Interviewer: The site is a largely helical surface where greasy and aromatic side chains sit among polar and acidic ones. A binder has to cover the first kind without stranding the second. Our target is a thymidylate kinase-like domain-containing protein from Pseudomonadota, and the binder is a 63-residue minibinder.

The target sequence: MTGKLIVITGLDGSGTSSIAEALSARDPGSSVYRTPNSPYDVMRKVIDEQVREESQAAHYLFYLSSVVYASTQIEKLLEKGNVYCVRYLIDTVVSHRAAGLDVDLEYTTSLYSIRKPDLTIMLQLDESVRQDRITVRGKGVLDKLLDDECLRTKFHNEFSRFESDLRVVTNDGNSIEEAVEAALQHMKWDQ

The starting binder: QSLLDLFRGLSREERRQMAEDMFKAFKKAAEKGKEDGVDPDLVEEVLDLFLDAIAEFFDDSRF

A model of the two together, with the target as the first chain:
């Protein structure tokens, strides 16, 4: 029996890893996969620092190739159960569109084939709640970039472009369980 | 649409120059990664994957 690919996306600080782990903990045989993953993840900081402003195209190609690689690994994991994937092709596309590249969400082209998700969950929360969570853990570089309202608006606008592919789950609550239950409702299809 | 659409409209020489610029940027990042203590074998593995992708995307037979 082949598992389903569930992508968890949202702005940094929205709880994507925590929700994915909580869903997997309730789902025997499932796994969590994060992008970029090894070996790509060891270079991510350097690529973001040295390449992003030098060449947006090279920066995009790095992330795209990491998703192509992730897709091949995910296919193997799906043989054992569901895969909860923290960020995927949509994150690469949205972030680079927000940076001005005219790229699109295409899973299969003449150059590559990326496994299309069965479900993409976008975590959403009030900016004030996101800021509170980031303040508790401390702000990293990307968190400080997202303090820019203009950049947050660009990210939001680009995500909304793909809203028909998304199921929104609010993660504002005092407990992760409310968000997990909401996500599970999208996984209980009468389809 | 695709990464090819991003490069559409460039001449053969412009694509070659872009590919060279991308290679130089990534090579510079690879050296920085090694200086920062990233495992050199993993740095080379990622560089090889990236160079293969550049060669495929800028293959003249696609344009």
């Amino acid at each position: 029996m082949t598992g389903k690919l569930i992508v968890i996306t949202g702005l940094d600080g929205s709880g994507t890893s925590s929700i994915a782990e909580a869903l997997s903990a309730r789902d025997p045989g499932s796994s969590v996969y994060r992008t970029p993953n090894s070996p790509y993840d060891v270079m991510r900081k350097v690529i973001d620092e040295q390449v992003r402003e030098e060449s947006q195209a090279a920066h995009y190609l790095f992330y795209l190739s990491s998703v192509v690689y992730a897709s091949t690994q995910i296919e193997k994991l799906l043989e054992k159960g569901n895969v909860y994937c923290v960020r995927y092709l949509i994150d690469t596309v949205v972030s680079h569109r927000a940076a001005g590249l005219d790229v699109d969400l295409e899973y299969t082209t003449s150059l590559y084939s990326i496994r299309k998700p069965d479900l993409t969950i976008m975590l959403q929360l009030d900016e004030s709640v996101r800021q509170d969570r980031i303040t508790v853990r401390g702000k990293g570089v990307l968190d400080k970039l997202l303090d820019d309202e203009c950049l947050r608006t660009k990210f939001h606008n680009e995500f909304s472009r793909f809203e028909s592919d998304l199921r929104v789950v609010t993660n504002d609550g005092n407990s992760i369980e409310e968000a997990v239950e909401a996500a599970l409702q999208h996984m209980k299809w009468d389809q | 649409q695709s990464l090819l659409d991003l490069f559409r409209g460039l001449s053969r020489e412009e694509r070659r120059q872009m590919a060279e610029d991308m290679f130089k940027a990534f090579k510079k990042a690879a050296e920085k990664g090694k200086e920062d203590g990233v495992d050199p074998d993993l740095v080379e593995e990622v560089l090889d994957l990236f160079l293969d992708a550049i060669a495929e995307f800028f293959d003249d037979s696609r344009f």

Designer: Every structure and every change in binding here comes from computation, and none is confirmed by measurement. Each mutant is compared with the parent, meaning the best design so far. The starting binder has no reliably modelled position on the target.

Interviewer: Mutations always refer to the binder. Might Leu4→Phe + Met22→Phe + Ala29→Phe be expected to bind more poorly?

Designer: Yes, poorer binding is expected. These add aromatic bulk to the first two helices, but neither parent nor mutant docks convincingly, so contacts can't explain the difference.

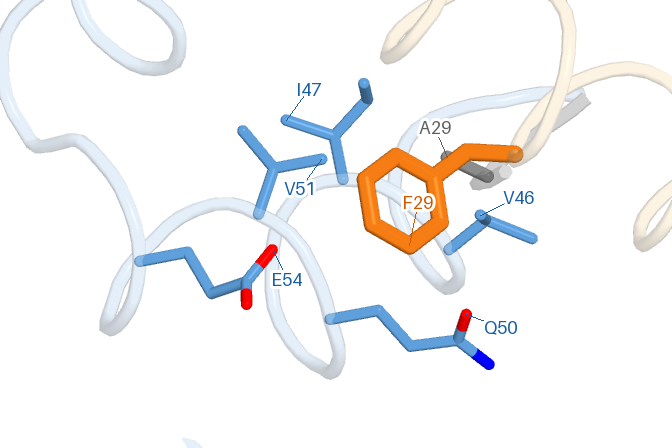
Ala29→Phe near target Val46, Ile47, Gln50, Val51 and Glu54, with the old side chain gray, the new one orange and target residues blue. Each close-up shows one of several predicted models, with close polar atoms joined by dashes; the text follows the consensus of the predictions, so the two can differ.

Interviewer: How does Lys28→Arg + Glu56→Arg change affinity?

Designer: The prediction is that it rises, and a defined complex appears. Arg28, in helix 2, forms a salt bridge with target Glu54. Arg56, in helix 3, hydrogen bonds to the backbone of target Leu111. Arginine's long reach and multiple donors suit both roles, though I can't divide the credit. Both mutations enter the parent.

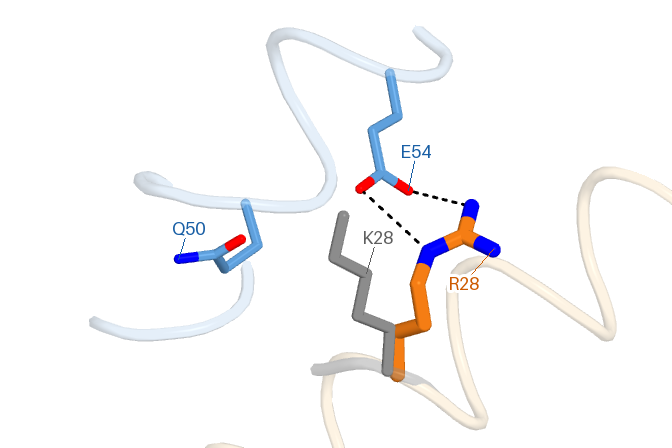
Lys28→Arg with target Gln50 and Glu54.

Interviewer: Does Met22→Ile improve binding, or is it a liability?

Designer: It improves predicted binding and is kept. In helix 2, methionine lies against target Ala57 and Ala58, whereas isoleucine keeps only Ala58. Elsewhere, binder Leu3, Val46 and Ile54 gain target Leu111, Tyr40 and Leu61 respectively, while binder Phe57 loses Leu111. The stiffer, branched side chain may let the helices seat better.

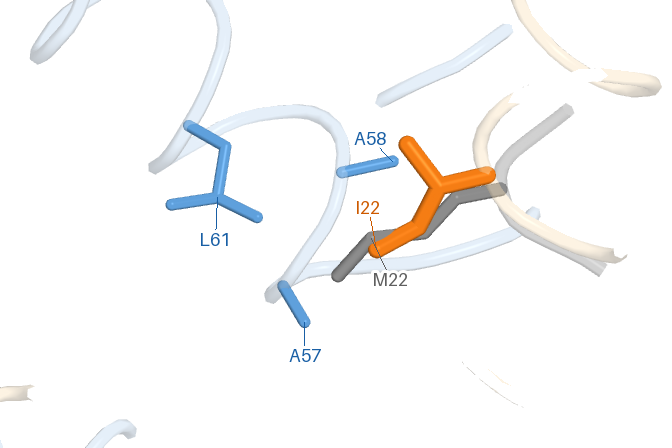
Met22→Ile with target Ala57, Ala58 and Leu61.

Interviewer: Does Phe26→His + Ala29→Lys tend to improve or spoil binding?

Designer: In the model it spoils it badly, and the defined complex is lost. Binder Phe26 rests on target Ile47, Val51, Ala58 and Phe62, and Ala29 grazes the stretch from target Met43 to Val51. Both face mostly nonpolar surface, where burying a polar ring or a charge is probably costly.

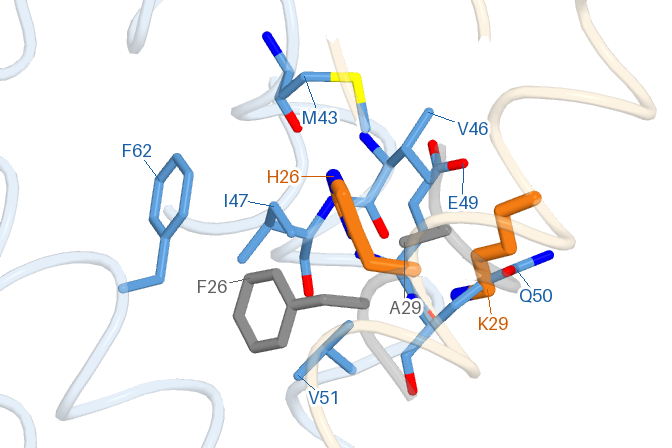
Phe26→His + Ala29→Lys laid onto the parent's pose, with target Met43, Val46, Ile47, Gln50, Val51 and Phe62.

Interviewer: Does Leu49→Asn + Asp60→Ala + Arg62→Ala make this a weaker binder?

Designer: Yes, far weaker by prediction, with no dependable docking. Leu49, in helix 3, covers target Pro39, Tyr40 and Tyr69. In the binder's tail, Arg62 hydrogen bonds to the backbone of target Ser110 and leans on Leu111, while Asp60 has no lasting partner. Disturbing two separate attachments may be too much.

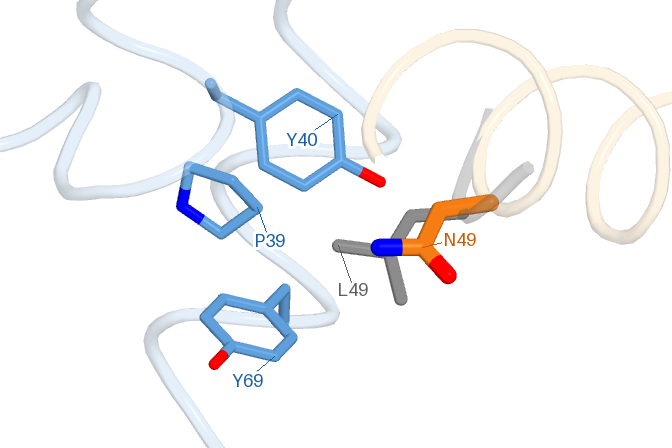
Leu49→Asn with target Pro39, Tyr40 and Tyr69.

Interviewer: Might Met18→Val + Phe26→Tyr + Phe57→Gln bind more poorly?

Designer: Yes, much poorer binding is expected, and the placement becomes uncertain. Binder Met18 only brushes target Ala57, but Phe57, in helix 3, sits against target Leu61, Leu64 and Tyr112. Glutamine there and a hydroxyl at binder position 26 both bring polarity to greasy surfaces, so either could be responsible.

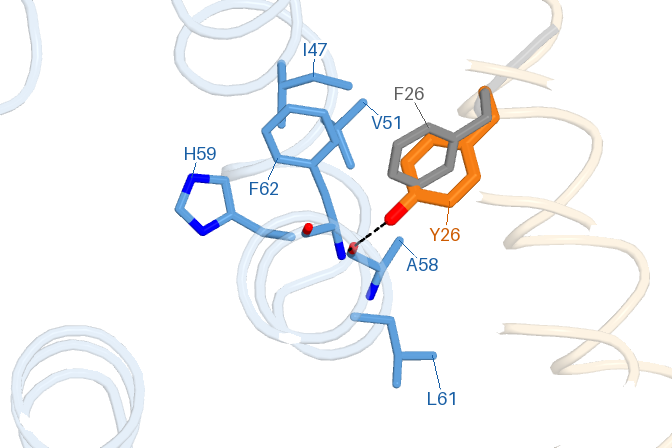
Phe26→Tyr with target Ile47, Val51, Ala58, His59, Leu61 and Phe62.

Interviewer: How does Val43→Met + Glu45→Leu change affinity?

Designer: Predicted affinity falls sharply. These helix 3 positions keep their respective partners, target Met43 and Pro39. However, binder Phe58 loses target Leu61, and binder Asp36 comes close to target Glu49. That repulsion may contribute, but the contacts don't fully explain so large a drop.

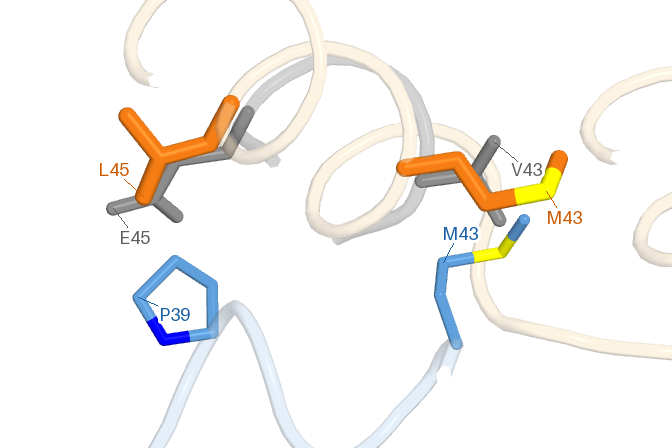
Val43→Met + Glu45→Leu with target Pro39 and Met43.

Interviewer: Is Ala25→Ile + Asp60→Ala an improvement or a liability?

Designer: A predicted improvement, and both are carried forward. In helix 2, Ala25 hardly reaches target Val51 and Glu54, while isoleucine nestles against both, plausibly filling a gap. Binder Phe26 gives up target Val51 and Ala58, and binder Leu3 trades target Leu111 for a backbone hydrogen bond with Asp102. Binder position 60 has no stable contact either way, though removing its charge could matter.

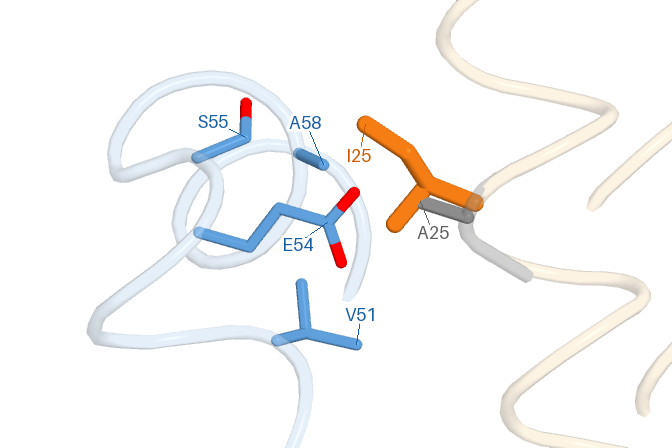
Ala25→Ile with target Val51, Glu54, Ser55 and Ala58.

Interviewer: Does Lys32→Gln + Glu45→Phe tend to help or spoil binding?

Designer: It tends to spoil it in the predictions. Binder position 32, in helix 2, still meets target Val46 and Gln50, and position 45 still meets target Pro39. Binder Phe26 even regains target Ala58, so the contacts leave this loss unexplained.

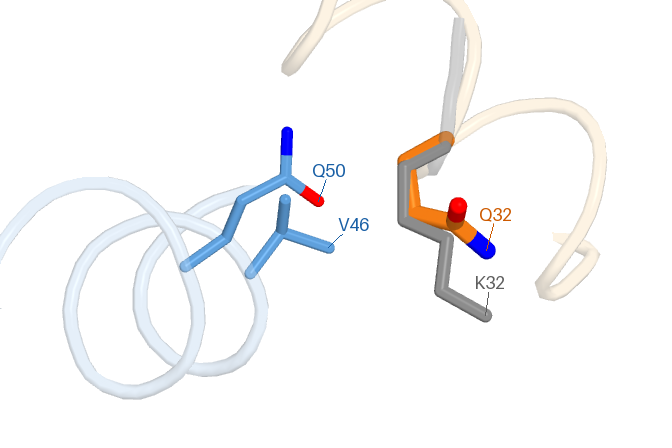
Lys32→Gln with target Val46 and Gln50.

Interviewer: Is the binder weaker with Ile25→Val + Leu49→Ile?

Designer: Yes, it is predicted to be much weaker. Binder Val25 retains target Val51 and Glu54 with one carbon fewer. Binder Ile49 retains target Pro39 and Tyr40 but loses Tyr69. Isoleucine branches nearer the backbone than leucine, so shape may matter here as well as greasiness, although the two mutations aren't separated.

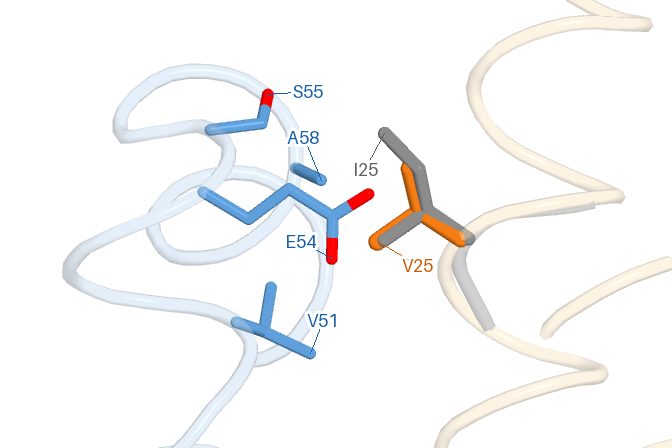
Ile25→Val with target Val51, Glu54, Ser55 and Ala58.

Interviewer: Might Ala29→Leu + Leu49→Ile be expected to bind more poorly?

Designer: Yes, far more poorly, and the model can't place it with confidence. Binder Ala29 lightly touches target Met43, Val46, Ile47 and Val51, perhaps leaving too little room for leucine. But Ile49 is common to this mutant and the previous one, so it is equally suspect.

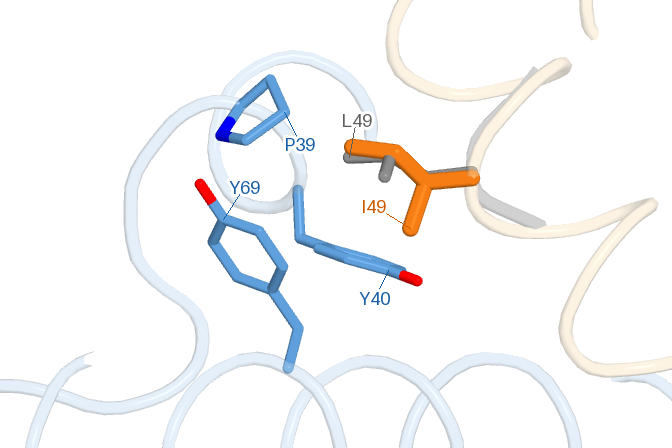
Leu49→Ile with target Pro39, Tyr40 and Tyr69.

Interviewer: What does Leu4→Phe alone do to affinity?

Designer: It probably leaves predicted affinity about unchanged, so the parent stays. In helix 1, leucine touches target Leu111 and Tyr112. Phenylalanine keeps only Leu111, which binder Ala60 now also reaches. The ring seems to be tolerated without adding anything.

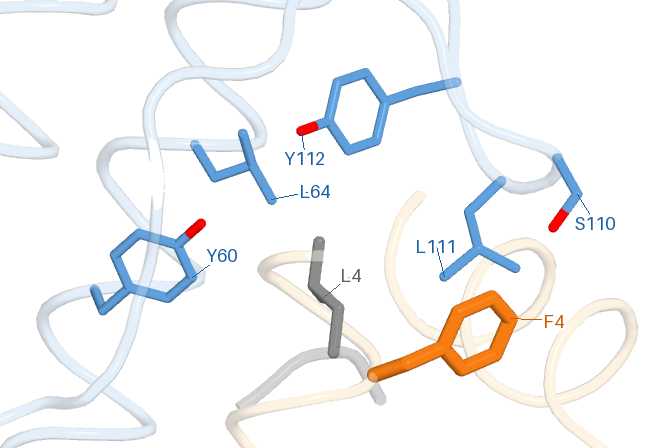
Leu4→Phe with target Tyr60, Leu64, Ser110, Leu111 and Tyr112.

Interviewer: Does Met18→Gln + Arg28→Asp + Glu45→Asp improve binding, or is it a liability?

Designer: Neither; it's computed to be about neutral and isn't kept. Binder position 18 has no steady partner before or after, and Asp45 still touches target Pro39. Asp28 loses the salt bridge to target Glu54 and just skims Gln50. Binder Leu3 exchanges target Tyr60 and the Asp102 hydrogen bond for Leu111, binder Asp5 approaches the like-charged Asp102, and binder Phe26 regains target Ala58. The salt bridge therefore looks dispensable in this parent, unless other shifts compensate.

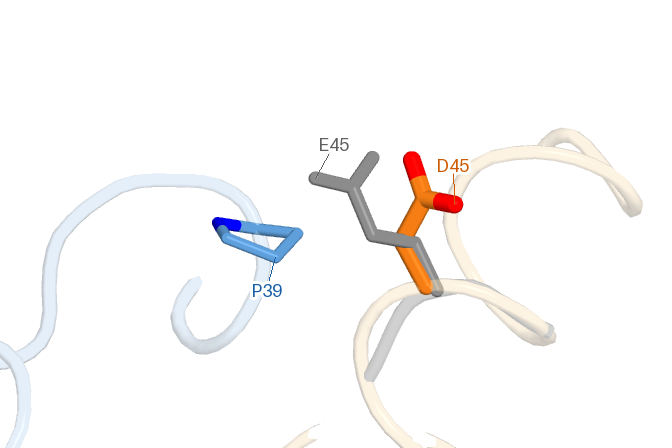
Glu45→Asp with target Pro39.

Interviewer: Does Leu49→Asn by itself tend to improve or spoil binding?

Designer: It spoils predicted binding. Asparagine holds on to target Tyr40 but loses Pro39 and Tyr69, and binder Phe26 regaining target Val51 and Ala58 doesn't make up for it. This mutant isolates the position, and suggests that a short polar amide can't replace leucine against those rings.

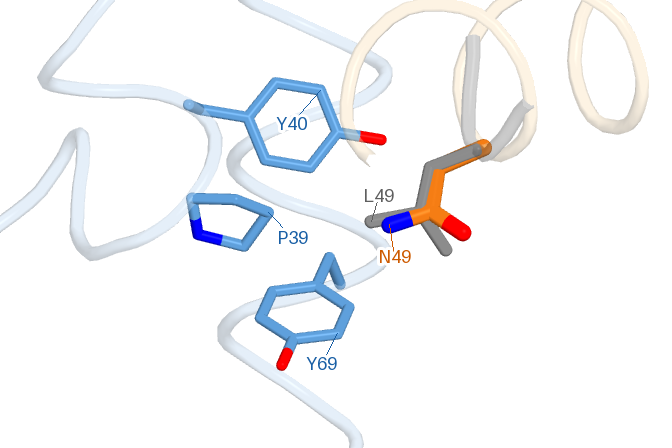
Leu49→Asn with target Pro39, Tyr40 and Tyr69.

Interviewer: Does Ala29→Asn + Glu45→Tyr + Phe57→Ala weaken the binder?

Designer: Yes, greatly, according to the prediction, and no trustworthy complex remains. Binder Phe57 spans target Leu61, Leu64, Ser65, Leu111 and Tyr112, which a methyl group can't do. Still, asparagine in the close, greasy surroundings of binder Ala29, or tyrosine beside target Pro39, could share the blame.

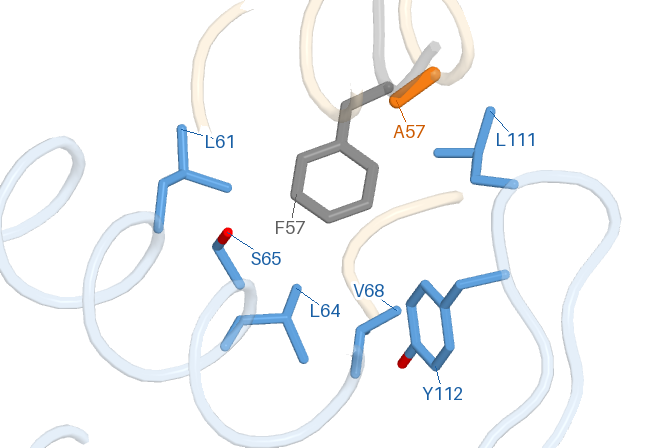
Phe57→Ala with target Leu61, Leu64, Ser65, Val68, Leu111 and Tyr112.

Interviewer: Might Ile54→Val bind more poorly?

Designer: No; binding should be similar in the model, and the parent is unchanged. Shortening this helix 3 side chain removes its contact with target Leu61. Other binder residues, including Phe57, cover that leucine, which may make the contact redundant.

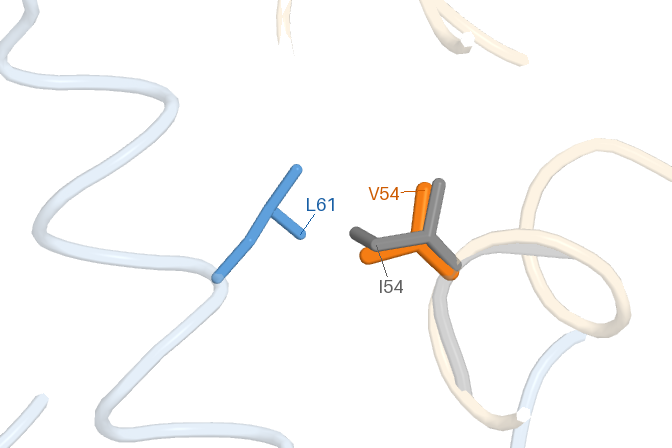
Ile54→Val with target Leu61.

Interviewer: How does Gln1→Met + Ser2→Thr + Phe26→Val change affinity?

Designer: It is predicted to raise it, and all three are kept. At the binder's N-terminus, Met1 loses Gln1's backbone hydrogen bond to target Asp102 and only brushes that residue. Thr2 grazes target Asp102, as serine does, and also Asp104. Where Phe26 presses on target Ile47 and Phe62, valine lightly touches those two, Met43 and Ala58. Binder Leu3, Ile22 and Ala29 gain target Leu101, Leu61 and Gln50 respectively, while binder Leu4 loses Leu111. A smaller nonpolar residue may let helix 2 settle closer, but no mutant tests valine alone.

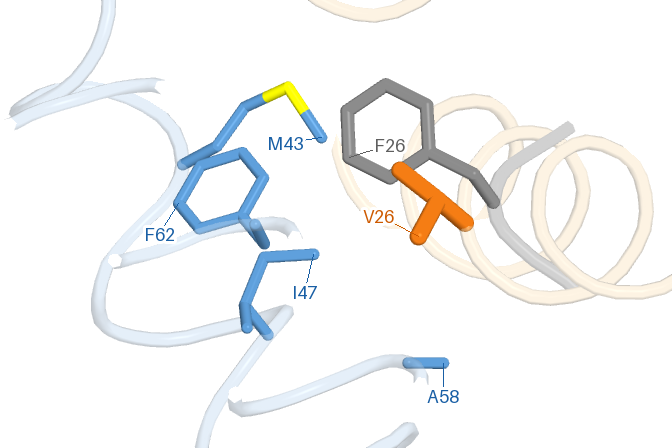
Phe26→Val with target Met43, Ile47, Ala58 and Phe62.

Interviewer: Which design comes out best overall?

Designer: That one, with a confidently modelled interface and far better predicted binding than the start. It carries Gln1→Met + Ser2→Thr + Met22→Ile + Ala25→Ile + Phe26→Val + Lys28→Arg + Glu56→Arg + Asp60→Ala.

Its sequence: MTLLDLFRGLSREERRQMAEDIFKIVKRAAEKGKEDGVDPDLVEEVLDLFLDAIARFFDASRF

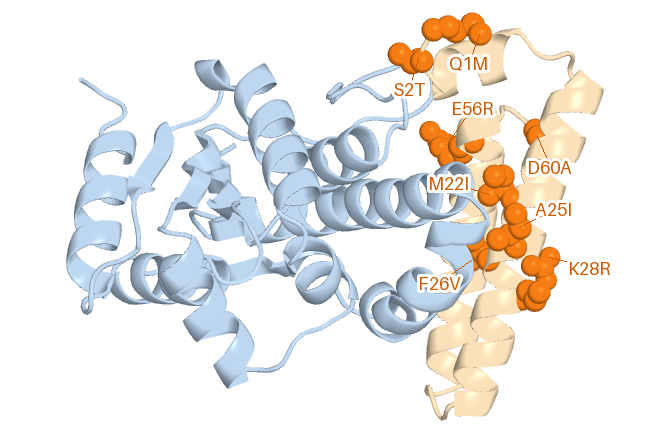
The whole final complex, with the target pale blue, the binder pale orange and side chains that differ from the start as orange spheres.

Interviewer: So what does this target want from a binder?

Designer: The predictions favor broad, well-fitted nonpolar coverage. On binder helix 3, that means leucine at 49 against target Pro39, Tyr40 and Tyr69, with Val46 alongside, and phenylalanines at 50 and 57 over the surface around target Leu61 and Ser65. On helix 2, they favor isoleucine at 22 against target Ala58 and Leu61, isoleucine at 25 against target Val51 and Glu54, a nonpolar residue at 26, where valine suffices, and alanine at 29. Binder Leu3 holds the region around target Leu101 and Asp102. Binder Arg28 pairs with target Glu54 but appears replaceable, and positions 4 and 54 tolerate modest nonpolar swaps.

The clearest thing to avoid is asparagine at binder position 49. The predictions also disfavor isoleucine there, polar groups at 26, anything larger at 29, large hydrophobic side chains at 45 and removal of the ring at 57, though those warnings all rest on mutants with several mutations at once.